# A nanobody against a Corynebacterium WXG100 protein

A tryptophan, flanked along its helix by leucine, valine and a pair of histidines, was the most distinctive residue of this site. The target was a WXG100 family type VII secretion protein from Corynebacterium sp. 13CS0277, and the site spanned helical surfaces and an acidic loop. All structures and binding outcomes were computed, and none was measured.

Target sequence: MKLDHSLQITSTTTELHRIAHEIGTQLWCDVKRLQHGRLPEDGDTLNELHAKWQEANAMLRDLGREARADGASVEDISDTIANAPIS

Starting nanobody: QVQLVESGGGSVQAGGSLRLSCAASGTTSNIFGMGWFRQAPGKEREGVAALNTGFGETYYADSVKGRFTVSLDNAKNTVYLQMNSLKPEDTALYYCAAWTGPFGRGGGTTYPDYWGQGTQVTVSA

Numbering is sequential along each chain, and residues belong to the binder unless marked as the target's. At the start, A50 and Y59 of CDR2 lay against that tryptophan, target W28. F32 of CDR1 met target A20, I23 and W53, while CDR3 covered target L27, L46 and H50. Each mutant was built on the baseline, the best design up to that point.

## G54L/T109K

G54L/T109K was predicted to leave the binder about as potent as the baseline. L54 reached target A20 and W53, where glycine had made no lasting contact, and K109 only grazed target G43. N52 gained a hydrogen bond to the backbone of target A20, but F32 lost target W53 and F55 lost target T13. Gains and losses may have cancelled, and the baseline stood.

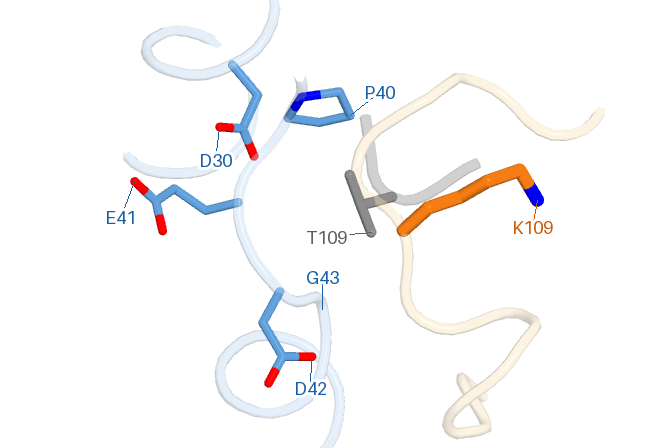
T109K near target D30 and P40 to G43, with the old side chain gray, the new one orange and target residues blue. Throughout, dashed lines are the polar contacts of just the one model drawn; some don't hold up in repeat predictions, and the text doesn't count them.

## G108P

With G108P, the complex was expected to be far less stable. G108 had no steady partner, yet the mutant could not be placed reliably and was dropped. Proline restricts the backbone and lacks an amide hydrogen, either of which may have disrupted CDR3.

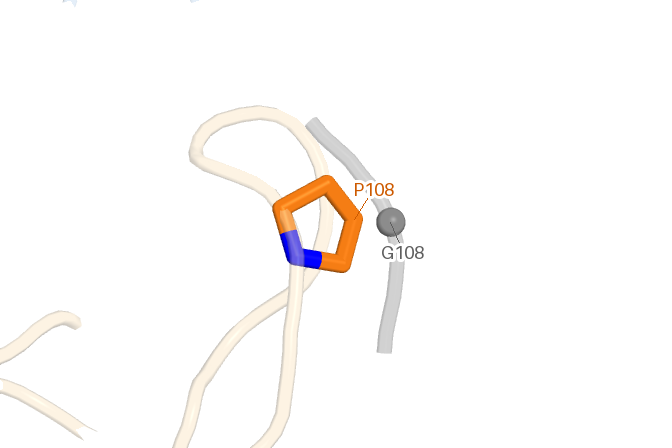
G108P overlaid on the baseline pose, with no target residue close enough to draw.

## F103I/T110A/Y111F

Next to the baseline, F103I/T110A/Y111F was predicted to bind worse, and it was set aside. F103 had touched target I23, L27, L46 and H50, with a backbone hydrogen bond to target N47. Isoleucine kept only target L46. A110 and F111 retained target D30 and L34 respectively, making the lost ring at 103 a plausible but unisolated cause.

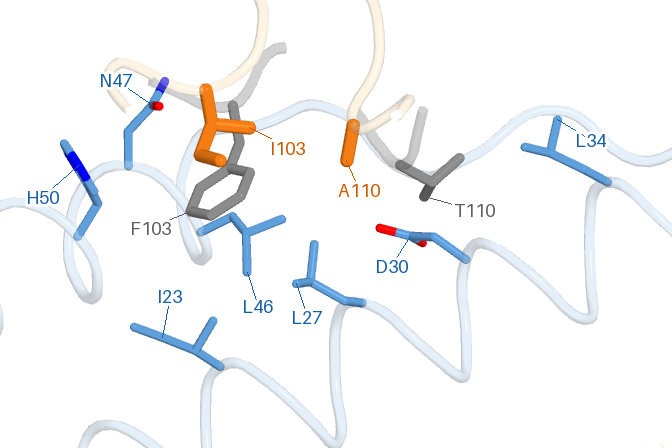
F103I and T110A among target I23, L27, D30, L46 and H50.

## G101P/T110V

G101P/T110V appeared to improve modelled binding and became the baseline. P101 rested against target H50, which glycine had only brushed. At 110, threonine's contact with target D30 gave way to a nonpolar pairing of valine with target L46. Proline may also have stiffened the loop, though the two contributions were not separated.

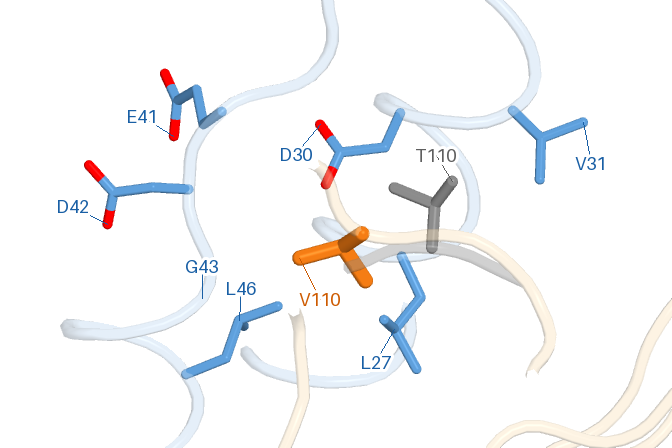
T110V beside target D30, E41 to G43 and L46.

## P101R/F103S

Between the baseline and P101R/F103S, the better predicted binder was the baseline by far. Both original rings had lain against target H50, and F103 also covered the neighbouring hydrophobic patch. Polar replacements probably removed that packing, but the mutant gave no trustworthy structure to inspect.

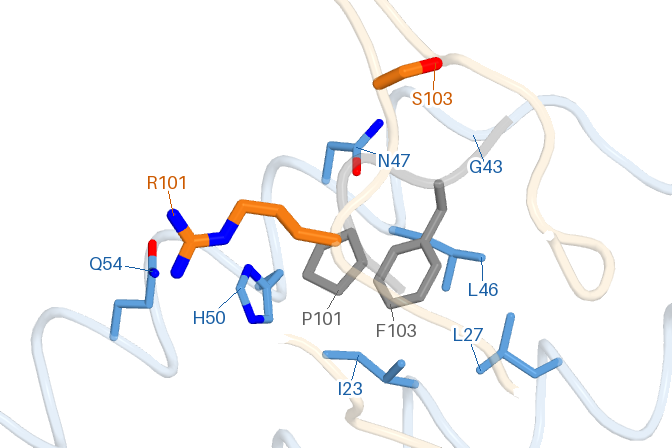
P101R/F103S overlaid on the baseline pose near target I23, L27, L46 and H50.

## F55H/F103I/Y111F

F55H/F103I/Y111F was predicted to make the binder far less potent and was discarded. F55 had covered target L16, H17 and A20, F103 the patch around target L46, and Y111 target L34. With all three aromatics changed and no dependable binding mode, the loss could not be assigned to one mutation.

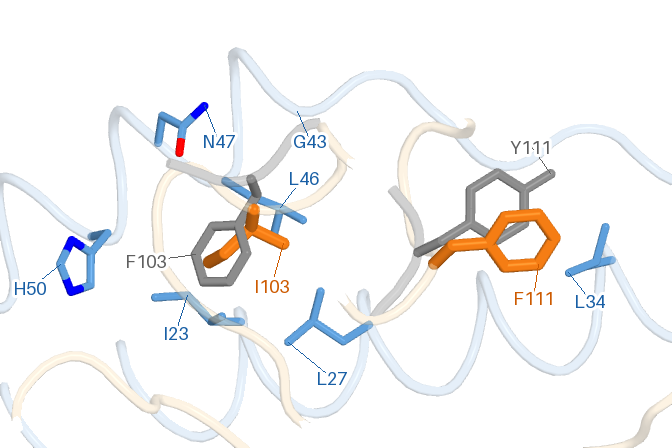
F103I and Y111F overlaid on the baseline pose near target L27, L34, L46 and H50.

## F103Y/G108D/V110W

With F103Y/G108D/V110W, the complex was expected to be less stable, so the baseline stayed. Y103 kept most of phenylalanine's contacts and added a hydrogen bond to target H50. W110 left target L46 for target D30, L34 and P40, W99 lost target V31, and D108 found no partner. Bulk at 110 or negative charge near the acidic loop may have outweighed the new bond.

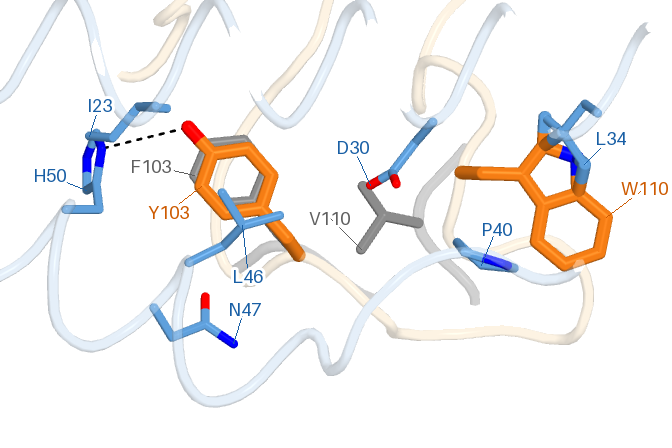
F103Y and V110W with target D30, L34, P40, L46 and H50.

## G54L

Compared with the baseline, G54L alone bound worse in the prediction and was not kept. Leucine again reached target A20 and W53, and V110 gained target D30. However, F32 lost target A20 and F103 lost target I23, suggesting that the added side chain displaced existing packing.

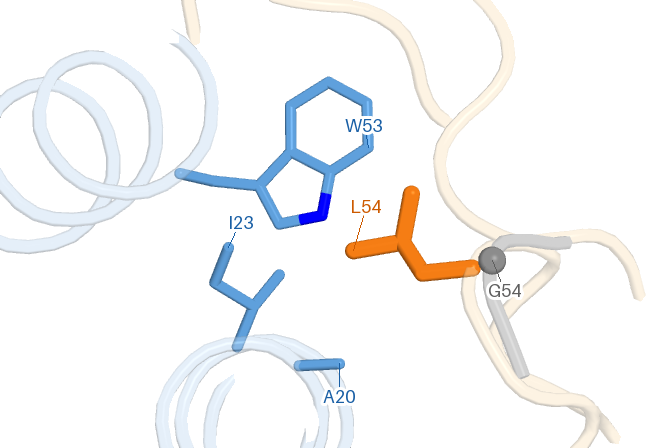
G54L beside target A20, I23 and W53.

## F32M/G54S

F32M/G54S appeared to have little effect on computed binding, leaving the baseline unchanged. Unlike glycine, S54 touched and hydrogen-bonded to target W53. M32 held target H50 and W53 but gave up target A20 and I23, and F103 also lost target I23. The polar gain may have offset the thinner hydrophobic cover.

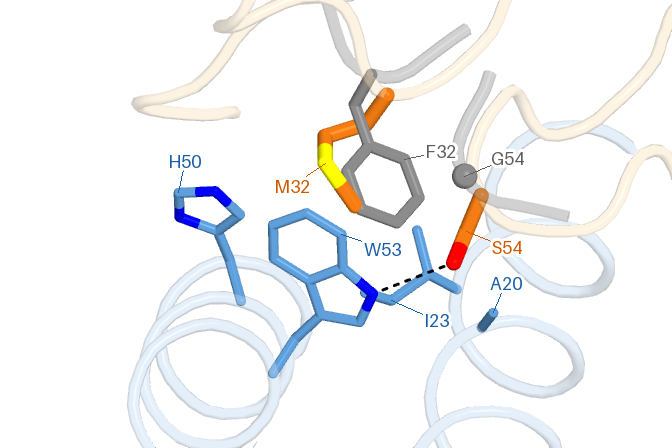
F32M/G54S with target A20, I23, H50 and W53.

## G54L/F55T/T109K

Of the baseline and G54L/F55T/T109K, the better predicted binder was the mutant, which was carried forward. L54 met target A20 and W53, with the same losses at F32 and F103 as G54L alone. T55 released target L16 and H17, kept target A20 and added target H21. K109 extended its position's contact from target P40 to target L39 as well, and N52 gained target G24.

Since leucine alone had hurt, its companions mattered. A smaller residue at 55 may have let CDR2 settle, and lysine may have suited the acidic loop.

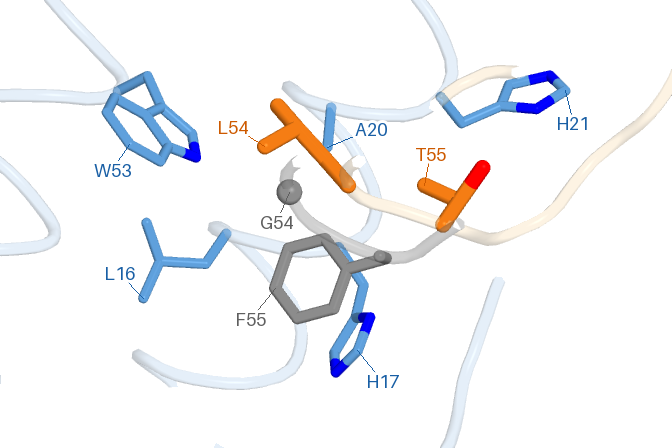
G54L and F55T near target L16, H17, A20, H21 and W53.

## W99Y

W99Y was predicted to render the binder less potent and was dropped. Tyrosine touched target L27 and V31 just as tryptophan had, while Y59 lost its packing against target T25. The contacts explained little, though the smaller ring may have covered that nonpolar surface less fully.

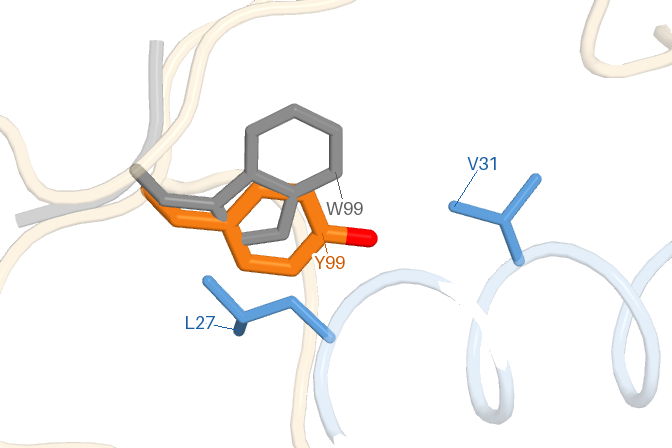
W99Y against target L27 and V31.

## L54I/G104F

With L54I/G104F, the complex was expected to be about as stable as before, and neither mutation was kept. I54 held target A20 but lost target W53, while F104, like glycine, merely skimmed the area around target G43. F103 regained target I23 but lost packing against target N47, E46 lost target Q35, and N52 lost target G24. The contacts did not show why these losses cost so little.

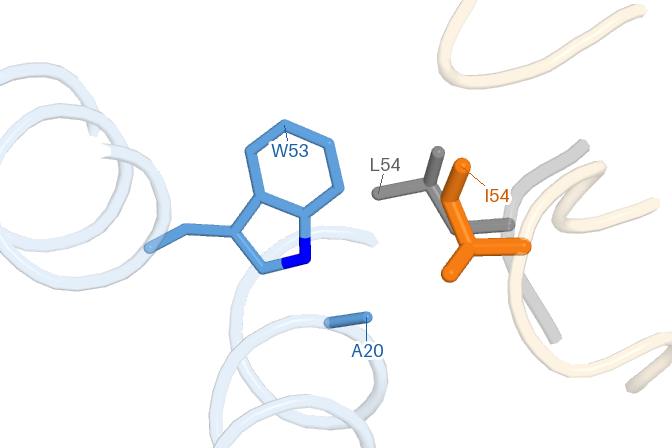
L54I beside target A20 and W53.

## F32V/L54V

Next to the baseline, F32V/L54V was modelled as binding worse and was set aside. V54 preserved leucine's partners, but V32 only grazed target I23 and L27, whereas phenylalanine had lain against target I23, H50 and W53. N52 lost target G24 and K109 lost target P40. Shrinking both neighbours together may have loosened the fit.

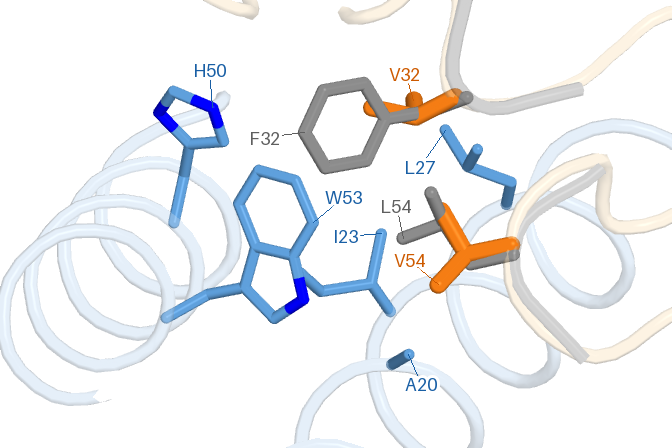
F32V/L54V among target A20, I23, L27, H50 and W53.

## E57D

E57D appeared to impair predicted binding, so glutamate stayed. Aspartate kept the hydrogen bond to target H21 but no longer packed against it, and E46 lost target Q35. With charge unchanged, glutamate's extra methylene probably supplied useful reach.

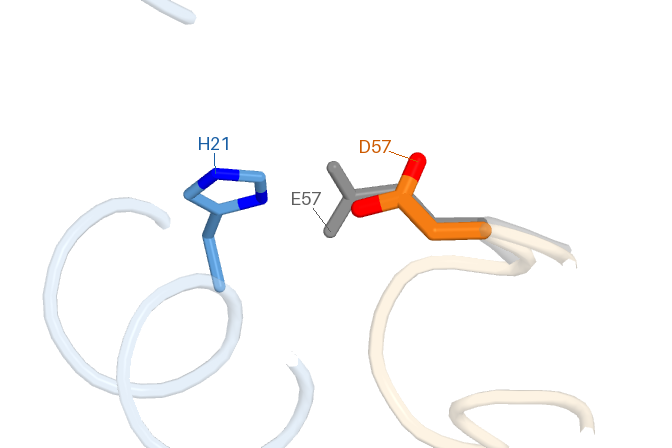
E57D beside target H21.

## P101I/V110I

Between the baseline and P101I/V110I, the better predicted binder remained the baseline. I101 still met target H50, but I110 moved from target L46 to target L39 and P40. The binder shifted, F103 lost target L27 and L46, and the G47 backbone lost its hydrogen bond to target Q35. Either larger side chain could have unseated CDR3.

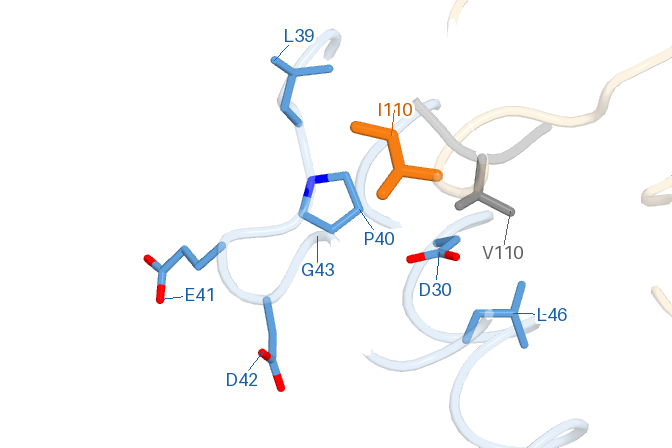
V110I near target D30, L39 to G43 and L46.

## F32P

F32P was predicted to make the binder more potent and became the baseline. Proline surrendered phenylalanine's contacts with target H50 and W53 and scarcely reached target I23, while N30 gained a hydrogen bond to target H50. The benefit may have come from proline shaping CDR1 to position N30, since no such bond had appeared with valine at 32.

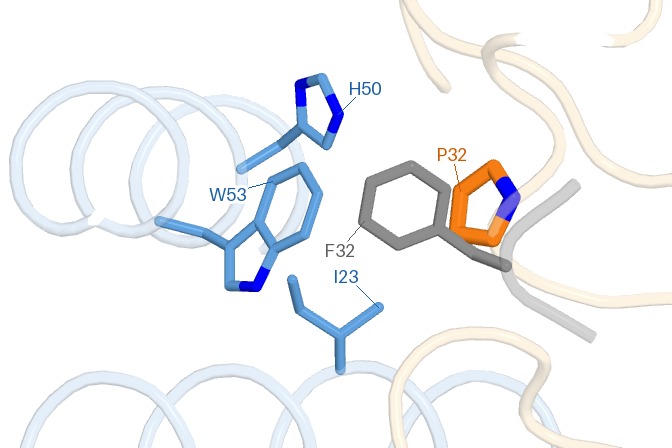
F32P with target I23, H50 and W53.

## E57Y/V110R

With E57Y/V110R, the complex was expected to be far less stable, and the baseline stood. Y57 touched target H21 without glutamate's hydrogen bond. R110 formed a salt bridge with target D30 and lay along target E41 to G43, but lost valine's packing against target L46 and its backbone hydrogen bond to target E41. The charge pair apparently could not repay the combined losses.

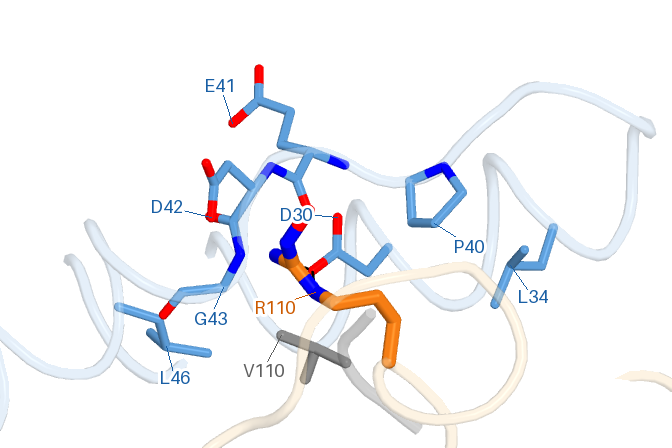
V110R among target D30, L34, P40 to G43 and L46.

## The resulting design

The best design carried F32P/G54L/F55T/G101P/T109K/V110, where V110 came from T110V. It was predicted to bind far better than the start, with a confidently modelled interface.

Final sequence: QVQLVESGGGSVQAGGSLRLSCAASGTTSNIPGMGWFRQAPGKEREGVAALNTLTGETYYADSVKGRFTVSLDNAKNTVYLQMNSLKPEDTALYYCAAWTPPFGRGGGKVYPDYWGQGTQVTVSA

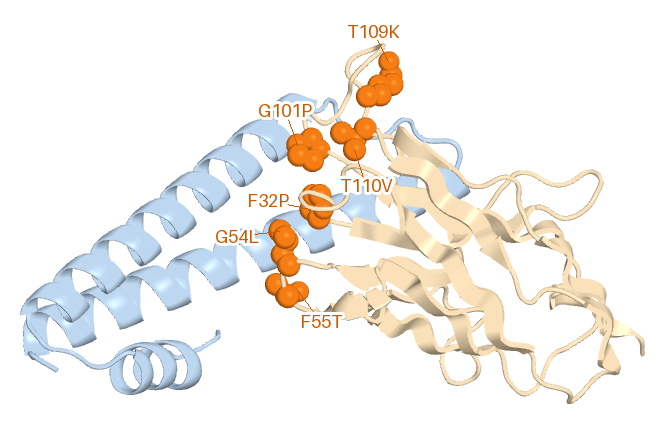
The final complex, with the target pale blue, the binder pale orange and side chains differing from the start as orange spheres.

## What the target wanted

In CDR3, the predictions favored aromatic cover of the helices, with F103 over target L27, L46 and H50 and W99 over target L27 and V31. Compact P101 and V110 met target H50 and L46 respectively. The acidic loop was held by backbone hydrogen bonds from G108 to target G43 and from V110 to target E41, with K109 and Y111 against target P40.

In CDR2, they favored a full-length glutamate at 57 for target H21, and L54 against target W53 when accompanied by T55 and K109. A50 and Y59 covered target W28 but were never varied. In CDR1, they preferred proline at 32, with N30 bonded to target H50.

The predictions argued against proline at 108 and against shortening E57 or W99. Every mutant that replaced F103 or P101, or enlarged V110, also fared worse, although those mutations were only tried in combinations.